# Shaping a minibinder for ribosomal protein bS16

Let's begin with the surface our binder covers. It is a patch of strands with exposed aromatic and aliphatic side chains, bordered by a loop and by a helix that offers several hydrogen-bonding groups. It belongs to the small ribosomal subunit protein bS16 of Ureaplasma parvum serovar 3.

Here is the target: MKILVKIRLTRVGTHKKPFFRIVVMDAKTKANGAYIENLGHYDPVLGQVVLKKEAILAQLQNGAQPSETVKNILSQEGIWKEFIALKDANKKRKAALSKAK

And here is the starting minibinder: PPEEFEELIAIYEELAERLAEKNAEVGEILRRAVEFVKRAGFTLEEAYAFLQTVYEVALDRLQ

In silico complex, binder last:
């Protein structure tokens, strides 16, 4: 457990065009601080969240910790189940490699 | 507490109805945001920030 990286829903943008985005941030960063990566946003006209699935899965595999709200969103979109499946497959792969040694 | 969250939702549902009286499409912007907040299970603090931001977007489009 090294640097804690979180996935958060946060307000970003200028005061002319504020947006809510799903971003990767250092755990110590304030809500309005710089983010490391943009993982998606909420589109208010369509009333839906737009997610970069592959980027999210990569961050989750690297140990990023989603907030409760983000986890709920990922579950509703099916991404959380896909992450768990990838995690289980990687665990089985690691076990197989250990046996080959 | 759940009571404060439900109160917040009710306030923004009413605001969405008032916006819809002026412009149906603008009212839907806020109505959809309220439904998203309920579905995603936002905390009270998150809901306040999110709904206020979407309300600002809706007001800007009412022009």
């Amino acid at each position: 457990m090294k640097i804690l990286v979180k996935i958060r829903l946060t307000r970003v943008g200028t005061h002319k065009k504020p947006f809510f985005r799903i971003v990767v941030m250092d755990a110590k960063t304030k809500a309005n601080g710089a983010y490391i990566e943009n993982l998606g946003h909420y589109d208010p006209v369509l009333g839906q969240v737009v997610l970069k699935k592959e980027a999210i899965l990569a961050q989750l595999q690297n140990g990023a910790q989603p907030s409760e709200t983000v986890k709920n969103i990922l579950s509703q979109e099916g991404i959380w189940k896909e992450f768990i499946a990838l995690k289980d497959a990687n665990k089985k792969r690691k076990a197989a490699l250990s046996k080959a040694k | 507490p759940p009571e404060e969250f439900e109160e917040l939702i009710a306030i923004y549902e009413e605001l969405a109805e008032r916006l819809a009286e002026k412009n149906a499409e603008v009212g839907e912007i806020l109505r959809r945001a309220v439904e998203f907040v309920k579905r995603a299970g936002f905390t009270l603090e998150e809901a306040y920030a999110f709904l206020q931001t979407v309300y600002e977007v809706a007001l800007d489009r009412l022009q």

Every structure and effect we discuss is a model's prediction, and none has been checked at the bench.

At the outset, the binder's second helix lies against the target's Tyr42 and Ile73, and its third helix covers the target's Phe20. The connecting loop meets the target's Leu9 and Thr69. Each variant is made from the best design so far and compared with it.

## Phe42 to Leu and Ala49 to Phe

We swap the binder's Phe42 to Leu and Ala49 to Phe, and computed binding goes down. Phe42, in the loop, rests on the target's Leu9 and Thr69, while Ala49, in the third helix, just grazes the target's Phe20. Afterwards, the model cannot place the binder reliably. Lost packing or added crowding could be responsible.

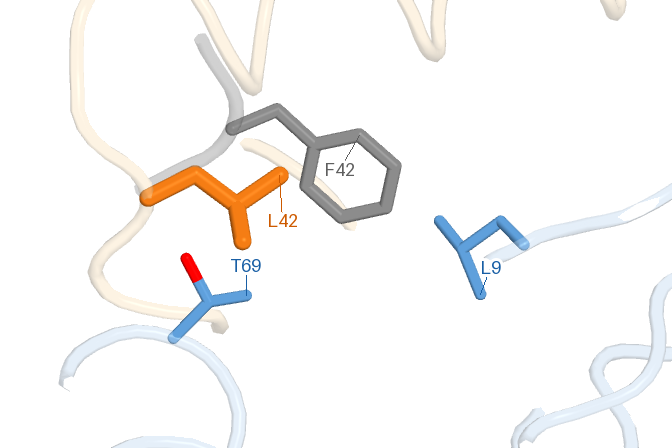
Phe42 to Leu, with the old side chain in gray, the new one in orange, and the target's Leu9 and Thr69 in blue. In every panel, a dashed line is a polar contact in that particular model; the text counts only contacts that most of the models share.

## Phe36 to Asn and Phe50 to Val

Changing Phe36 to Asn and Phe50 to Val gives a poorer predicted binder. From the second helix, Phe36 contacts the target's Tyr42, Val49 and Ile73; from the third, Phe50 contacts its Phe20 and Tyr42. Removing both rings plausibly costs too much nonpolar surface, though the variant's placement is too uncertain to read.

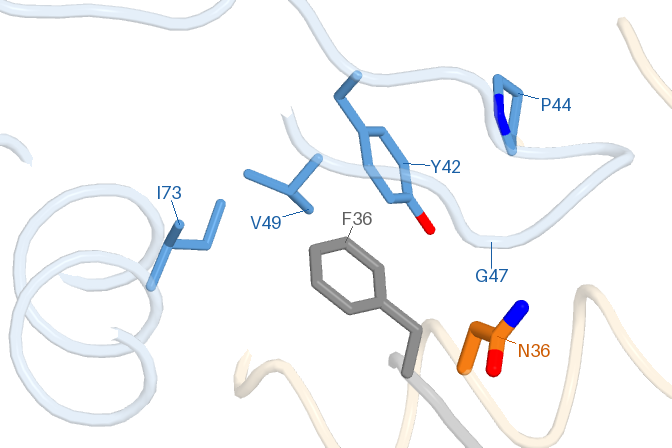
Phe36 to Asn, near the target's Tyr42, Val49 and Ile73.

## Phe42 to Ser

With Phe42 to Ser alone, the design is predicted to bind far worse. A small, polar serine is unlikely to cover the target's Leu9 and Thr69 as the ring does, and no dependable arrangement emerges. This suggests that the ring anchors the binder's loop.

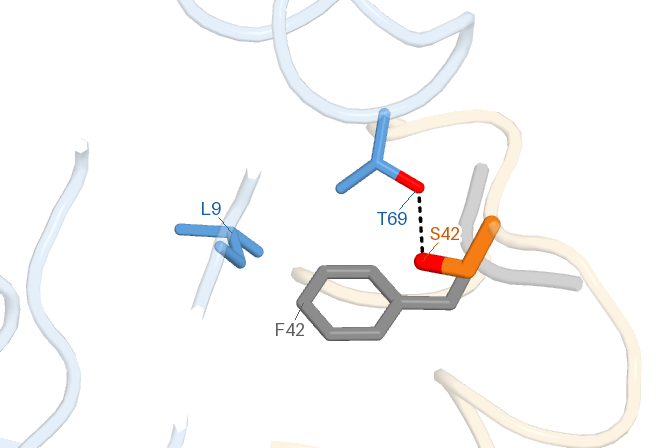
Phe42 to Ser, beside the target's Leu9 and Thr69.

## Glu56 to Asp and Asp60 to Glu

Swapping Glu56 to Asp and Asp60 to Glu leaves computed binding about the same. Both sit in the third helix. The shorter Asp56 loses the salt bridge to the target's Arg11, while position 60, previously without a steady partner, now brushes its Lys16. Contacts come and go elsewhere too, so the bridge may be either dispensable or compensated for. We keep the starting design.

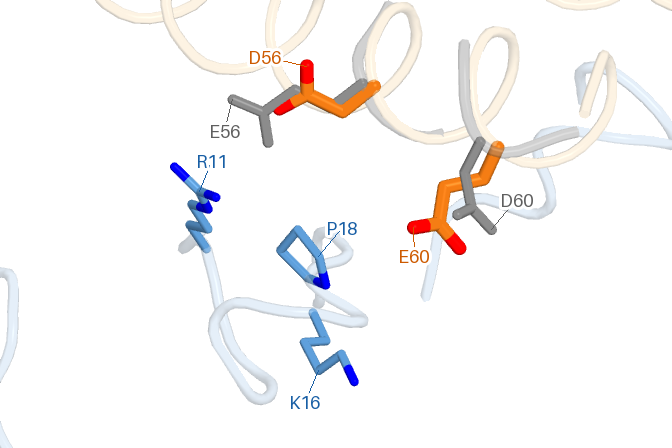
Glu56 to Asp and Asp60 to Glu, with the target's Arg11, Lys16 and Pro18.

## Ala33 to Val and Thr43 to Leu

Next come Ala33 to Val and Thr43 to Leu, and the variant is predicted to bind worse. Ala33, in the second helix, nestles against the target's Tyr42 and hydrogen-bonds to it through the backbone. Thr43, in the loop, only skims the target's Thr69. Valine may be too bulky here, but with two swaps and an uncertain complex we cannot assign the loss.

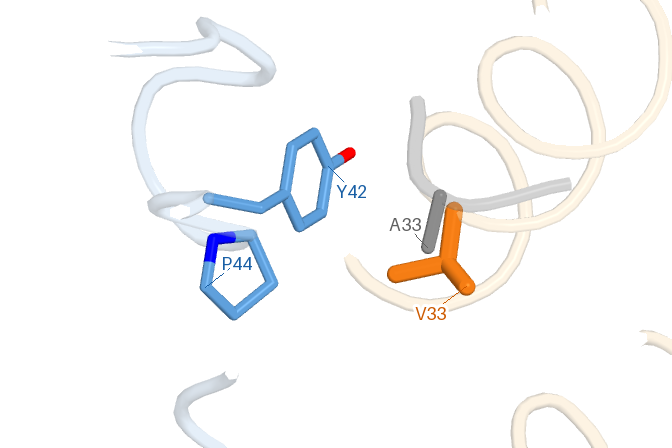
Ala33 to Val, next to the target's Tyr42 and Pro44.

## Ala40 to Tyr

Ala40 to Tyr probably makes a poorer predicted binder. At the end of the second helix, alanine touches the target's Ile73, and its backbone hydrogen-bonds to the target's Asn72. With tyrosine, the docking becomes doubtful, perhaps because a long, rigid ring fits awkwardly against the target's helix.

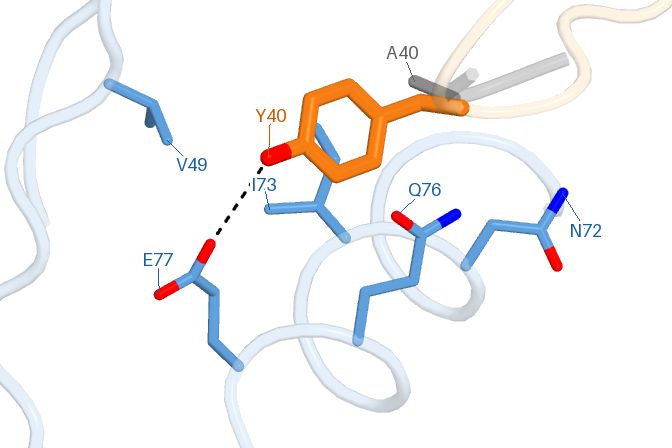
Ala40 to Tyr, among the target's Asn72, Ile73 and Gln76.

## Thr53 to Ile

When we change Thr53 to Ile, computed binding holds roughly steady. This third-helix threonine lies against the target's Phe20, and isoleucine also reaches its Arg11 and Pro18. Both side chains branch near the backbone, which may explain why either serves. Notice that wider contact brings no clear predicted gain. Threonine stays.

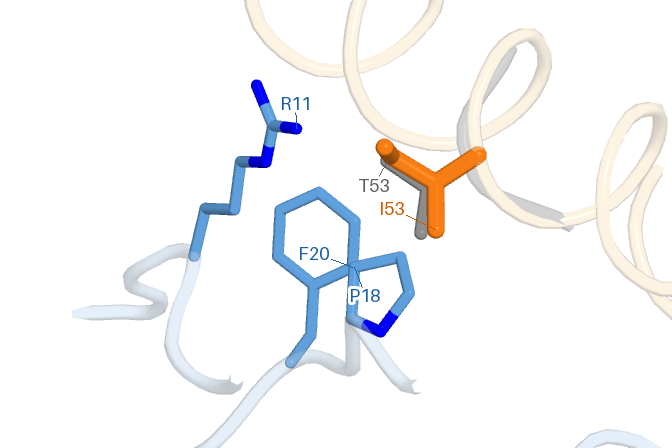
Thr53 to Ile, with the target's Arg11, Pro18 and Phe20.

## Phe36 to Arg and Phe42 to Met

Pair Phe36 to Arg with Phe42 to Met, and computed binding goes down sharply. We give up one ring against the target's Tyr42, Val49 and Ile73, and another against its Leu9 and Thr69. The model finds no convincing fit for the flexible replacements, and we cannot separate their effects.

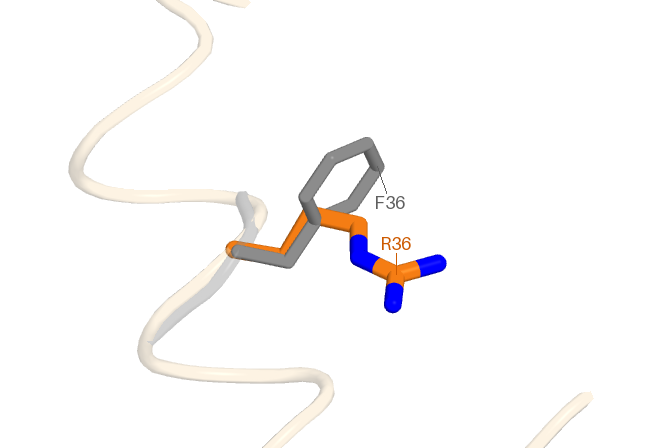
Phe36 to Arg, with the old binder overlaid on the new pose and no target residue near enough to draw.

## Phe50 to Ala

The variant carrying Phe50 to Ala is predicted to bind worse. A methyl group presumably cannot span the target's Phe20 and Tyr42 as the ring does, and the binder's position becomes uncertain.

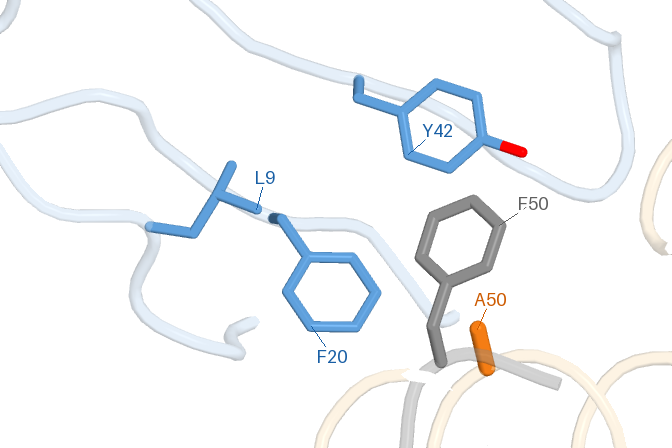
Phe50 to Ala, facing the target's Leu9, Phe20 and Tyr42.

## Phe50 to Val

Phe50 to Val, on its own, also sends computed binding down. Valine offers more nonpolar surface than alanine, yet the complex is again poorly defined. In the starting design, the target's Phe20 and Tyr42 seem to need the larger partner.

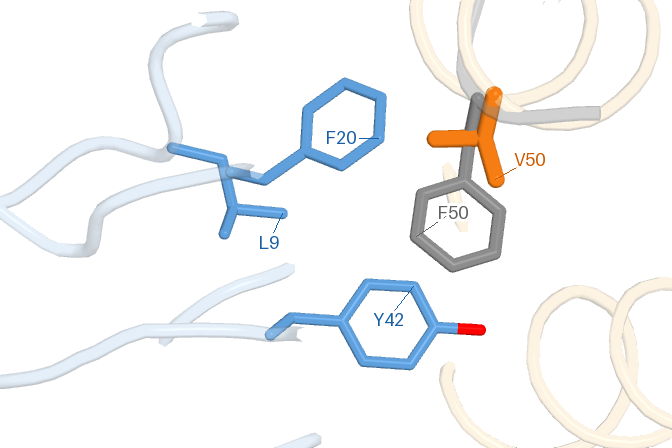
Phe50 to Val, with the target's Leu9, Phe20 and Tyr42.

## Ala40 to Ile and Thr43 to Asp

Now take Ala40 to Ile and Thr43 to Asp: this is a far better predicted binder. Ile40 keeps the backbone hydrogen bond to the target's Asn72 and the contact with its Ile73, and extends to its Gln76. Asp43 has no steady partner, and the binder's Ala33 and Arg39 lose their backbone hydrogen bonds to the target.

Fuller packing against the target's helix is a reasonable explanation. But aspartate can also stabilize the start of a helix, and Asp43 sits by the start of the binder's third, so either swap could contribute. We carry both forward.

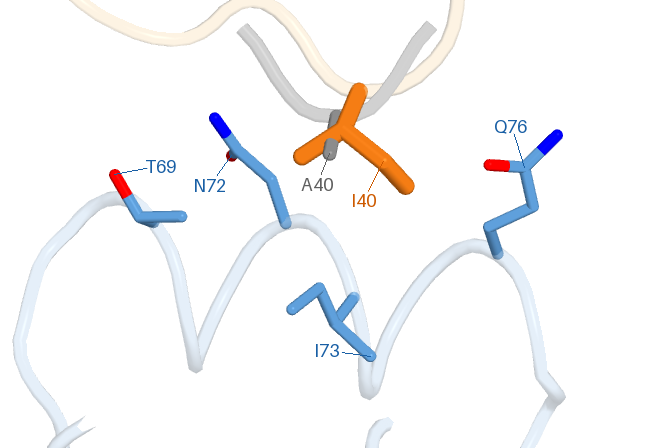
Ala40 to Ile, alongside the target's Thr69, Asn72, Ile73 and Gln76.

## Phe36 to Arg and Glu46 to Asp

With Phe36 to Arg and Glu46 to Asp, computed binding goes up. Arg36 trades the ring's nonpolar contacts for a hydrogen bond to the backbone of the target's Leu46, and lies against its Gly47. Arginine's long reach and hydrogen-bond donors suit exposed backbone. In the third helix, Asp46 keeps the hydrogen bond to the target's Thr69 and now sits snugly against that residue and Leu9.

The whole binder shifts. Its Gly41 and Asp43 gain hydrogen bonds to the target's Asn72 and Thr69, respectively, while its Ile29 and Arg32 lose contacts around the target's loop. The earlier variant with Arg36 lacked the binder's Phe42, Ile40, Asp43 and Asp46, so context probably matters. This becomes the best design so far.

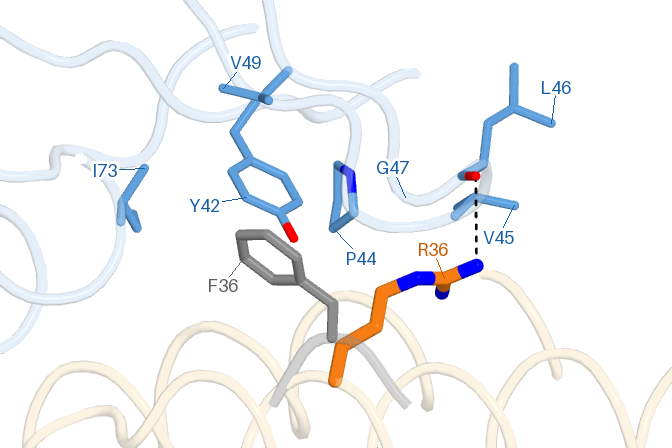
Phe36 to Arg, with the target's Tyr42, Pro44, Val45, Leu46 and Gly47.

## Arg39 to Glu and Thr53 to Gly

Swap Arg39 to Glu and Thr53 to Gly, and we get a far poorer predicted binder. In the best design so far, Thr53 hydrogen-bonds to the target's Arg11 and fits against its Arg11, Pro18 and Phe20. Glycine hardly reaches them, and tends to loosen helices.

In the second helix, Glu39 turns a glancing contact with the target's Gln76 into a backbone hydrogen bond, while the binder's Arg36 loses its hold. Stripping position 53 is a likely cause, though the charge reversal may contribute. We keep neither swap.

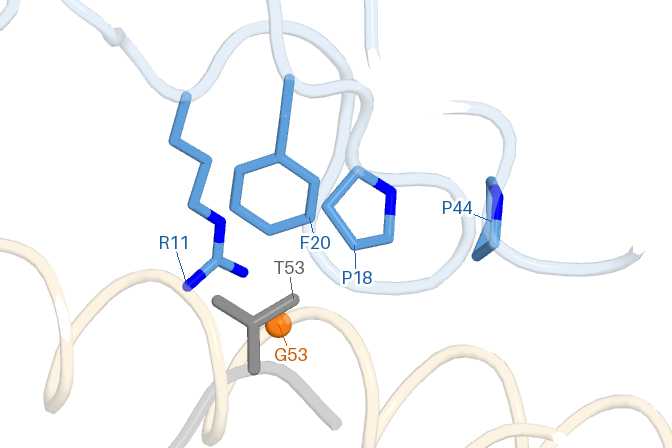
Thr53 to Gly, near the target's Arg11, Pro18, Phe20 and Pro44.

## Phe50 to Val, revisited

We make the Phe50 to Val swap again, and the design is predicted to bind better. Valine still touches the target's Phe20 and Tyr42 but gives up its Pro44. The binder's Arg36 now hydrogen-bonds to the target backbone at Pro44 and Val45 instead of Leu46, and the binder's Phe42 gains contact with the target's Tyr42.

Why does the same swap lower computed binding in the starting design? Perhaps only the shifted binder can use the freed space to settle in. We keep valine.

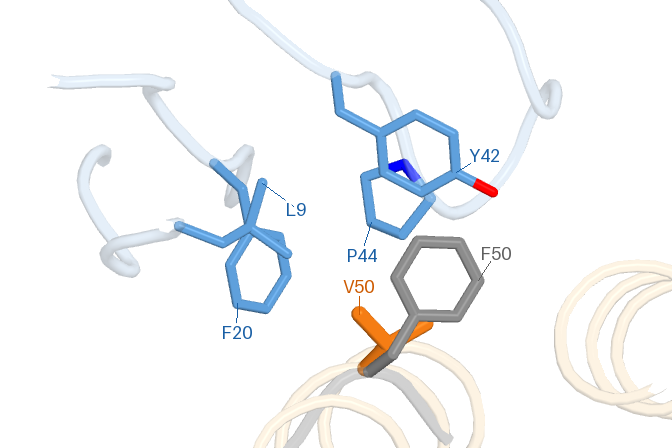
Phe50 to Val, among the target's Leu9, Phe20, Tyr42 and Pro44.

## What this target wants

The best design overall combines Phe36 to Arg, Ala40 to Ile, Thr43 to Asp, Glu46 to Asp and Phe50 to Val. It is predicted to bind far better than the start, with a confidently modelled interface.

Its sequence is: PPEEFEELIAIYEELAERLAEKNAEVGEILRRAVERVKRIGFDLEDAYAVLQTVYEVALDRLQ

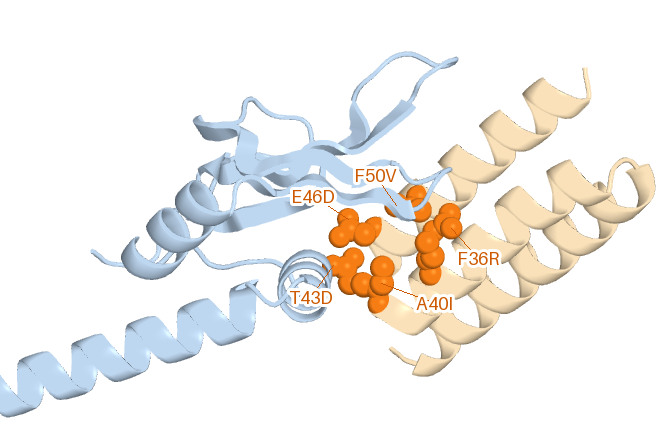
The final complex, with the target in pale blue, the binder in pale orange, and side chains that differ from the start as orange spheres.

Along the target's helix, the predictions favor a branched, nonpolar isoleucine at binder position 40, an aromatic ring at 42, and aspartates at 43 and 46 to hydrogen-bond with the target's Thr69. For the backbone of the target's loop, they favor arginine at 36. Remember that the swaps behind these choices come in pairs.

Over the strands, they favor a branched side chain at binder position 53, and a nonpolar one at 50 sized to its setting: phenylalanine at the start, valine once the binder shifts. The binder's Glu56 retains its salt bridge to the target's Arg11, though it may not be essential.

The predictions argue against serine at binder position 42 and, in the starting design, against alanine at 50 and probably tyrosine at 40. Paired swaps also cast suspicion on glycine at 53 and extra bulk at 33. And when the binder moves, they suggest giving a rejected swap another look.